# Substitutions in an antibody Fv against a mannose-6-phosphate isomerase domain protein

The target is mannose-6-phosphate isomerase type II C-terminal domain-containing protein.

Target sequence: MNVDSNEKVDRPWGYYINLYGDNNSGYRVKKIVVNVKGKLSLQSHDHRVEHWIIVKGEGRVIVGENCFSVGKGIHIYIPKKALHRIENIGEEDLELIETQIGDYLGEDDIIRYEDIYNRI

Starting Fv, numbered sequentially along each chain: VH: QVQLQQSGAEVKKPGESLKISCKGSGYGSELLWVGWVRQMPGKGLEWMGIIFTVDSKTRYSPSFQGQVTISADKSISTAYMQWSSLKASDTAMYYCARIDVHKKRRGGKLYDALQMIWGQGTMVTVSS VL: DIQMTQSPSTLSASVGDRVTITCRASQSIDVYLAWYQQKPGKAPKLLIYQADTLKSGVPSRFSGSESGTEFTLTISSLQPDDFATYYCQQQYEGPLTFGQGTKLEIK

Predicted complex (target, then binder):
């Protein structure tokens, strides 16, 4: 029962679409689209890992201590609790497929580090 | 596990500059958030400011804005506090603290819980 | 800035006593409050965070509670090792201010 399929969720940096899966299946697949000069928040998740596959465009990625550029066909693994962020460094939309795997996939399993910094 | 090692005690004269350090060491030693706390002799704890080491953005308590500079070099897991011209009133113990964040459920709500891990302190004495 | 008013400033007690220390925030801080213990010449030690959660390794005789903007640290049966200065700190909004401290002395 993939009730989240095809739901578009807008964000200041772009949008994502929930494609497959849910908390009951132990996985969720999203398409993420990042506008030119768009940047996701620096974040971590306690209960899931993520796999990113870049399907269009060019990005700069943070995972843990590592910062590197990525393009079409590159896979990025994001362990539980790892800091991560992707930024569009190209001149077209950056598109990636995100697969979440874990025993809890709620949207509230997120620490947004810039938001905390702005408060404290 | 994670330990913060601060630089050694300093004895200085008014008008001198000073830079003290706070280095993360041990298992999981990365510094993401580093706060600084002053304790004047016989007095309480005073929050001075914080740095987010990812982009080196700083935020100071109003009474310390313009009085000190907080910085970091994340490549060596080290944060710094710096005075350009010390005053006798700067005589104090200076603590750094790493701020860890995790999700904590309480009463059906999730919180971004903070825990401070303290360095041992650097005593700074400024006298004529 | 959020002010933390801590009371009492000094508390005299005997081993075995139940003691309470109070902090009042100048505005709502939800449950974002920590309690620290500090002995002379040492860095503060975290006892309690999120108002009521014991840090791992802290004895169960320590407890925290809150009601509105008032926060309480309780030591249920005072031990010799508990004579120290105690601080609260709000962690809701920067600057992350401390209470002025409570010196717990042996009677």

Every structure here is a computed model and every binding outcome a prediction, with nothing measured.

## Variant 1: VH W33L

Will the target be bound less tightly after VH W33L in CDR-H1?

Result: No, more tightly, according to the prediction. Tryptophan lies against target Y113, I116, Y117 and I120, whereas leucine keeps only Y117. Meanwhile, VH L32, F52 and I99 gain contacts with target L42, E114 and I120, respectively, although VH V54 slips away from L42. The bulky ring may have kept its neighbors from settling. This variant becomes the running best.

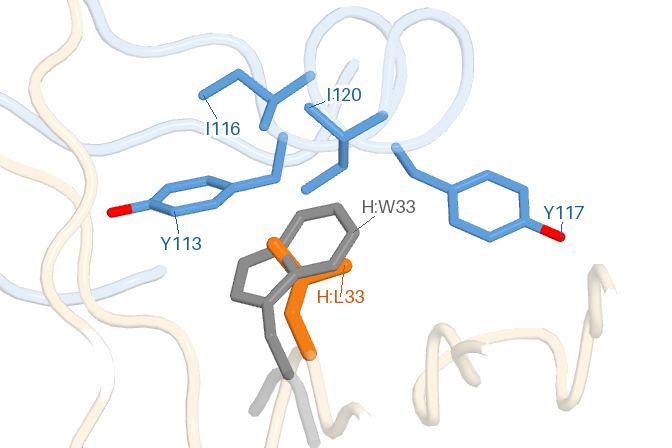
VH W33L beside target Y113, I116, Y117 and I120, with the old side chain gray, the new one orange and target residues blue. In every panel, a dashed line is a polar contact in that particular model; some don't hold up in repeat predictions, and the text doesn't count them.

## Variant 2: VL Y92R

If the running best acquires VL Y92R in CDR-L3, which way does binding move?

Result: Probably nowhere; predicted binding stays flat. Either residue hydrogen-bonds to target R119 through its backbone, and the added positive charge near R119 has no evident cost. The running best keeps tyrosine.

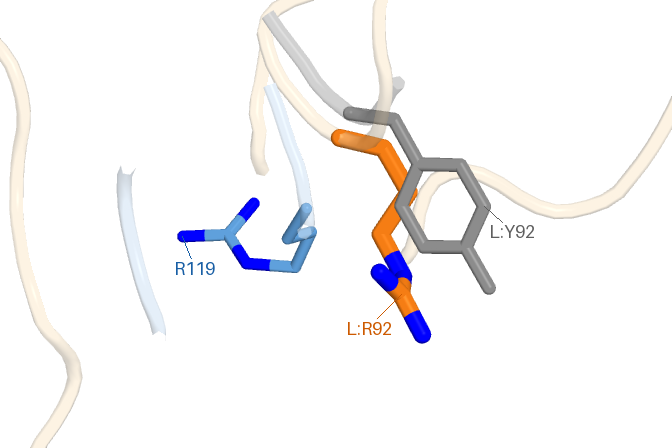
VL Y92R beside target R119.

## Variant 3: VH E30A, H102V and K103R

How do VH E30A in CDR-H1 and VH H102V and K103R in CDR-H3 alter the interaction?

Result: They leave the modelled interaction about as strong. Alanine removes a negative charge near target E65, and VH position 102 hardly engages the target either way. Arginine keeps lysine's hydrogen bonds to the backbone of target D108 and I110 but loses the bond to D46 and the packing against I110. Gains and losses may cancel, and none of the substitutions is kept.

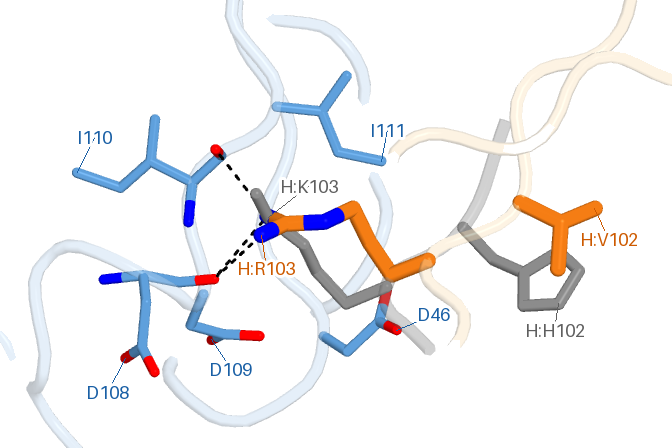
VH K103R and H102V with target D46, D108, D109, I110 and I111.

## Variant 4: VL G94M

Will the target be held less tightly after VL G94M in CDR-L3?

Result: Yes, far less tightly in the prediction. Glycine forms a main-chain hydrogen bond with the backbone of target R119. The methionine variant cannot be placed reliably on the target, so its contacts are unknown. This close approach may need glycine's small size or flexibility, and glycine stays.

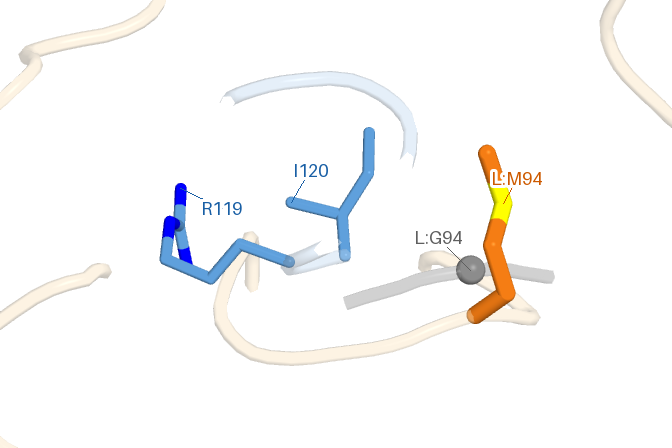
VL G94M near target R119 and I120.

## Variant 5: VH S29N, V54R and R59I

Where would binding go with VH S29N in CDR-H1 plus VH V54R and R59I in CDR-H2?

Result: Sharply downward, the model predicts. VH S29 and V54 only graze the target, but VH R59 hydrogen-bonds to the backbone of target Y117 and rests against Y117 and N118. Losing that arginine could hurt, as could adding one near target R85. No trustworthy complex emerges to separate these causes, and the variant is dropped.

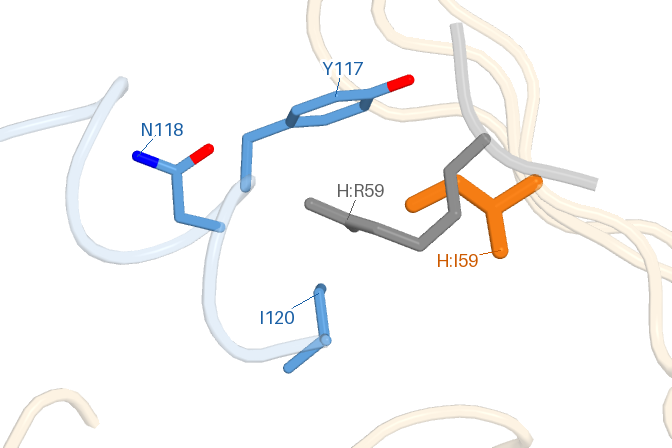
VH R59I with target Y117, N118 and I120.

## Variant 6: VH F52W

What does VH F52W in CDR-H2 do to the interaction?

Result: The predicted interaction is diminished. Both rings contact target L42, Y113, E114 and Y117, so the extra bulk reaches nothing new. VH K57 gains a salt bridge to target E114, but VH D55 comes near that same negative charge, and VH L32 loses target Y113. The larger ring may disturb its neighbors, and it is not adopted.

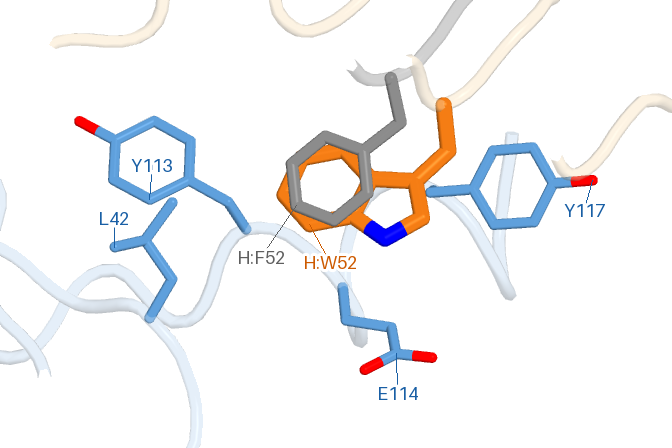
VH F52W among target L42, Y113, E114 and Y117.

## Variant 7: VH E30T

Will the target be bound less tightly after VH E30T?

Result: No, tighter binding is predicted. Glutamate puts a negative charge beside target E65. Threonine keeps the contact and replaces the likely repulsion with a hydrogen bond. This variant becomes the running best.

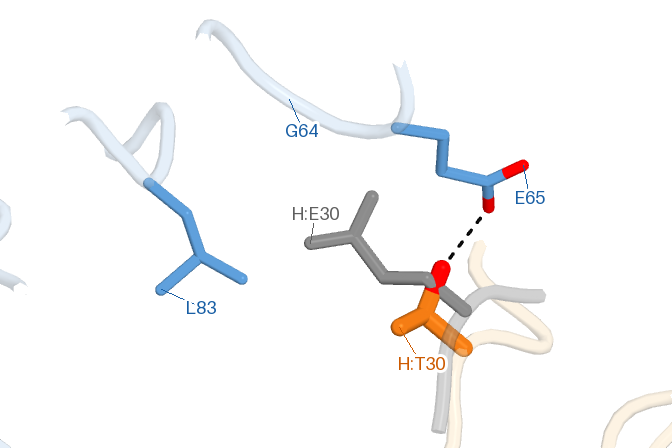
VH E30T with target G64, E65 and L83.

## Variant 8: VH T30N

If the running best takes on VH T30N, in which direction does binding move?

Result: It is expected to stay level. Asparagine touches target E65 without the hydrogen bond, suggesting that removing the charge matters more than forming that bond. Alanine also removes the charge in variant 3, where its companions may mask a benefit. Threonine stays.

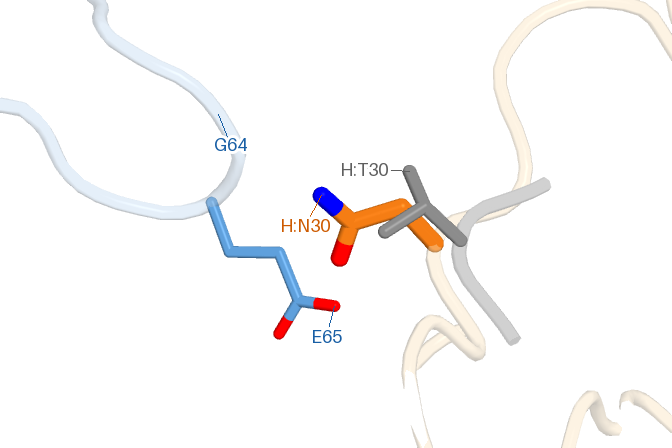
VH T30N next to target G64 and E65.

## Variant 9: VH F52L, VH L110S and VL E93K

How do VH F52L, VH L110S in CDR-H3 and VL E93K in CDR-L3 change the interaction?

Result: The computed interaction is enhanced. VH L52 retains target Y117 while giving up Y113 and E114. VH S110 sheds leucine's packing against target Y104, D108 and D109, and VH R105 gains a salt bridge to D108, perhaps because there is now room. VL position 93 remains peripheral. No substitution can be credited alone, and all three enter the running best.

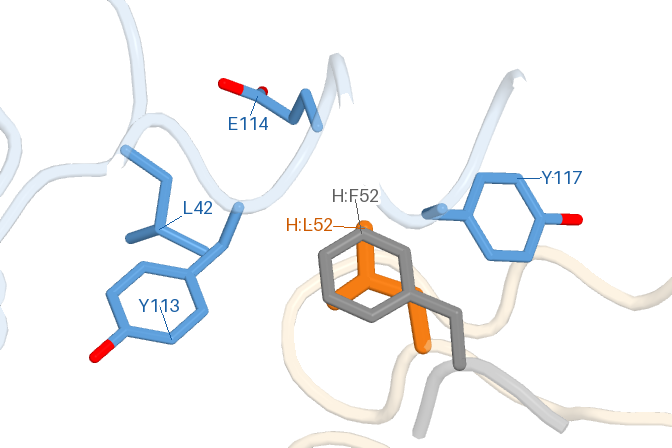
VH F52L with target L42, Y113, E114 and Y117.

## Variant 10: VH L114I, VL Y92S and VL L96V

Will binding loosen after VH L114I in CDR-H3 with VL Y92S and L96V in CDR-L3?

Result: No, it is predicted to be about equally tight. VH I114 and VL V96 still meet target I120, which seems to accept similar aliphatic partners. VL S92 loses the backbone hydrogen bond to target R119, possibly offset by new contacts from VH L32, L33 and R59. The running best is unchanged.

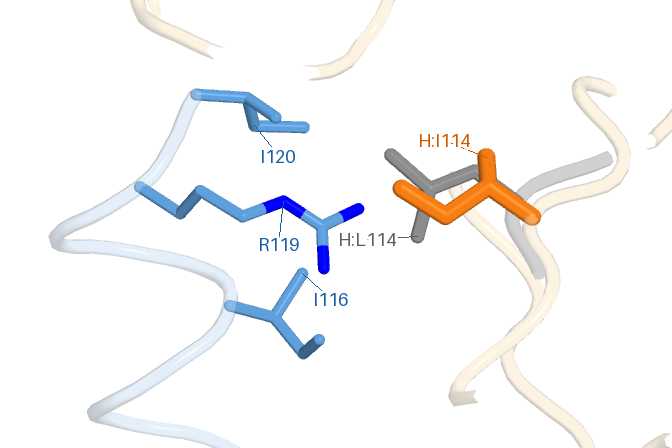
VH L114I near target I116, R119 and I120.

## Variant 11: VH G28L, V101G and S110N

Which way would binding move with VH G28L in CDR-H1 plus VH V101G and S110N in CDR-H3?

Result: Far downward, by prediction. VH V101 nestles against target I111, Y113 and I116, a hydrophobic patch that glycine cannot cover, and VH K103 also loses its packing against target D109 and I110. VH N110 gains a hydrogen bond to target D108, while VH L28 finds no lasting partner. Losing valine is the likeliest cause, though it is not tested alone. The variant is discarded.

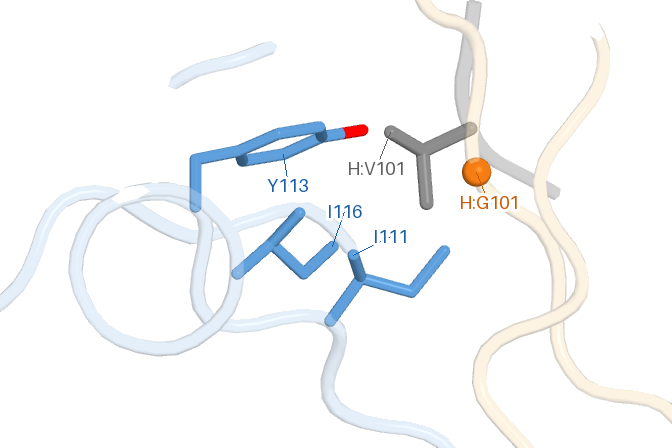
VH V101G with target I111, Y113 and I116.

## Variant 12: VH G28H, D55Y and L114Y

How is the interaction affected by VH G28H, D55Y and L114Y, one in each heavy-chain CDR?

Result: The modelled interaction is weakened. VH Y55 packs against target L42, R85 and E114 and adds hydrogen bonds, but forfeits aspartate's salt bridges to target K39 and R85. VH Y114 reaches target I116 as well as I120, VH H28 makes no stable contact, and VL Q91 loses its bond to target R119. The lost polar contacts may outweigh the added packing. None of the three is kept.

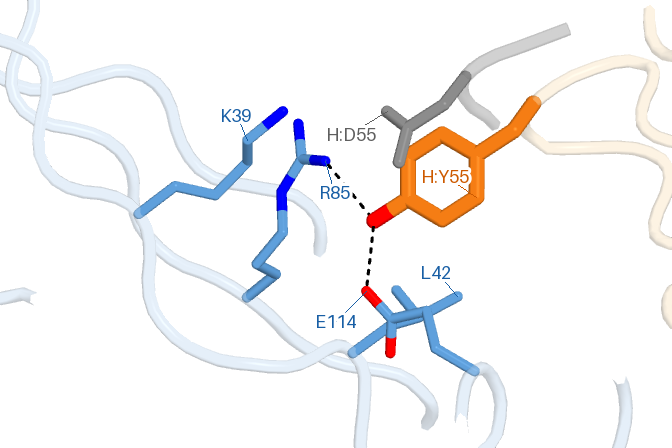
VH D55Y among target K39, L42, R85 and E114.

## Variant 13: VH L33W

Will the target be bound less tightly after VH L33W restores the starting residue?

Result: Yes, much less tightly in the model. Tryptophan regains target Y113, I116 and I120, but VH V101 loses target I116 and VH K103 loses packing against target D109 and I110. As in variant 1, the ring seems to make its contacts at its neighbors' expense. Leucine stays.

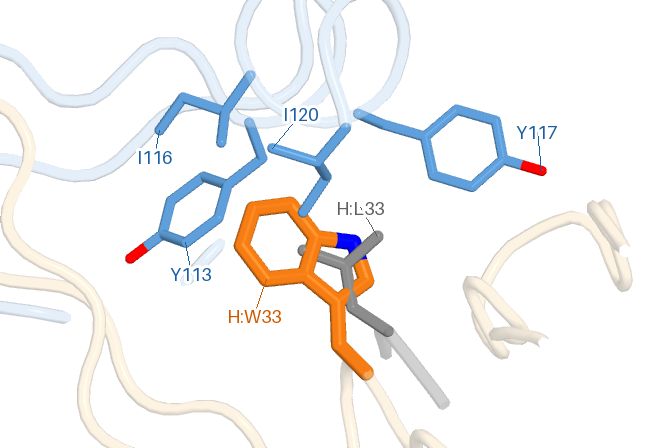
VH L33W against target Y113, I116, Y117 and I120.

## Variant 14: VL Y92T

Suppose the running best acquires VL Y92T: where does binding go?

Result: Probably nowhere, as the prediction is about the same. Threonine preserves the backbone hydrogen bond to target R119, again suggesting that this side chain matters little. The substitution is not carried forward.

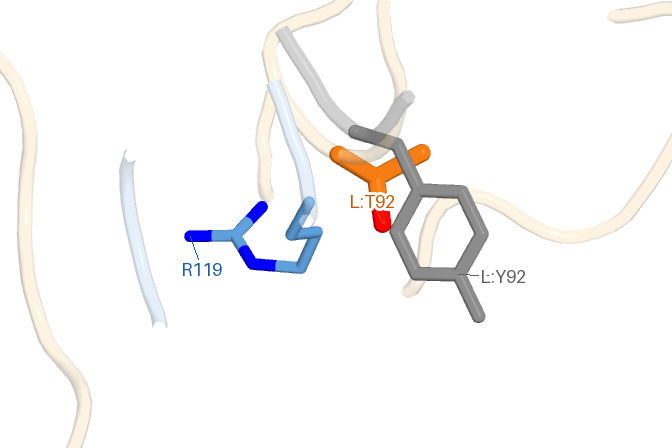
VL Y92T beside target R119.

## Variant 15: VH R59K

How does VH R59K alter the interaction?

Result: It leaves predicted binding essentially unaltered. Lysine still lies against target Y117 and bonds to its backbone, trades a backbone partner, I120, for N118, and no longer packs against N118. Either long, positive hydrogen-bond donor appears to serve. The running best keeps arginine.

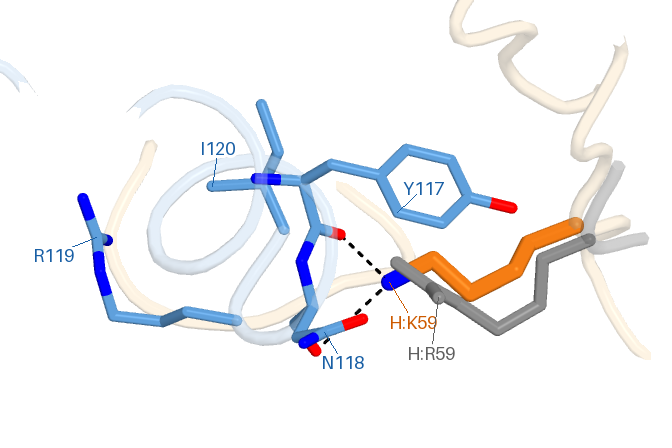
VH R59K with target Y117, N118, R119 and I120.

## Variant 16: VH D55P

Will the target be held less tightly after VH D55P?

Result: Yes, far weaker binding is predicted. Proline touches target E114 but abandons the salt bridges to target K39 and R85, and a new bridge from VH K57 to E114 does not compensate. Together with variant 12, this suggests that the negative charge matters, although proline may also strain CDR-H2. Aspartate stays.

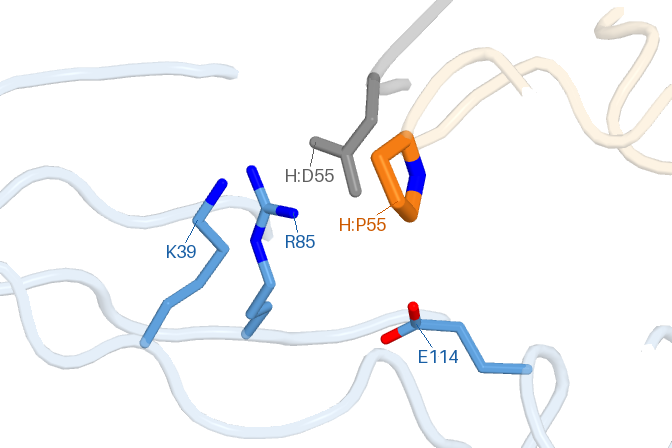
VH D55P near target K39, R85 and E114.

## What this target wants from a binder

The overall best is variant 9, carrying VH E30T, W33L, F52L and L110S with VL E93K. It is predicted to bind far better than the starting Fv, with a confidently modelled interface.

Its sequence is: VH: QVQLQQSGAEVKKPGESLKISCKGSGYGSTLLLVGWVRQMPGKGLEWMGIILTVDSKTRYSPSFQGQVTISADKSISTAYMQWSSLKASDTAMYYCARIDVHKKRRGGKSYDALQMIWGQGTMVTVSS VL: DIQMTQSPSTLSASVGDRVTITCRASQSIDVYLAWYQQKPGKAPKLLIYQADTLKSGVPSRFSGSESGTEFTLTISSLQPDDFATYYCQQQYKGPLTFGQGTKLEIK

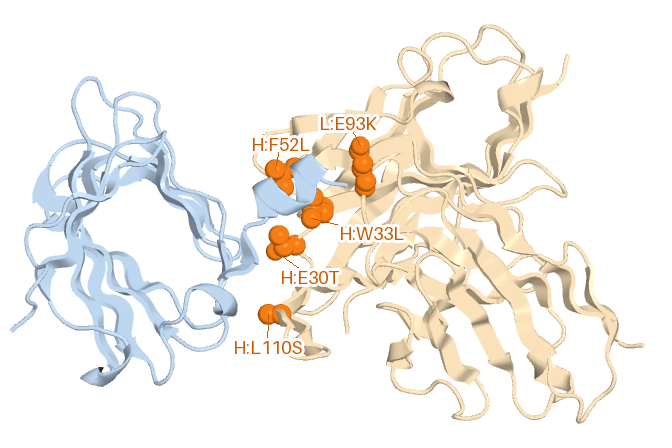
The whole final complex, with the target pale blue, the binder pale orange and side chains that differ from the start as orange spheres.

The predictions favor moderately sized aliphatic side chains around the target's C-terminal stretch. VH L33 and L52 meet target Y117, VH V101 covers target I111, Y113 and I116, and VH L114 and VL L96 flank target I120.

Around that core, they favor matched polar partners: aspartate at VH 55 for target K39 and R85, a neutral polar residue at VH 30 beside target E65, and arginine or lysine at VH 59 for the backbone of target Y117. The best model also pairs VH R105 with target D108. CDR-L3 holds target R119 through its backbone, with glycine preferred at VL 94 and varied side chains tolerated at VL 92.

The predictions argue against tryptophan at VH 33 or 52, glutamate at VH 30, proline at VH 55, methionine at VL 94 and, less certainly, glycine at VH 101. A side chain that touches more of the target can still lower predicted binding, so its effect on its neighbors deserves equal attention.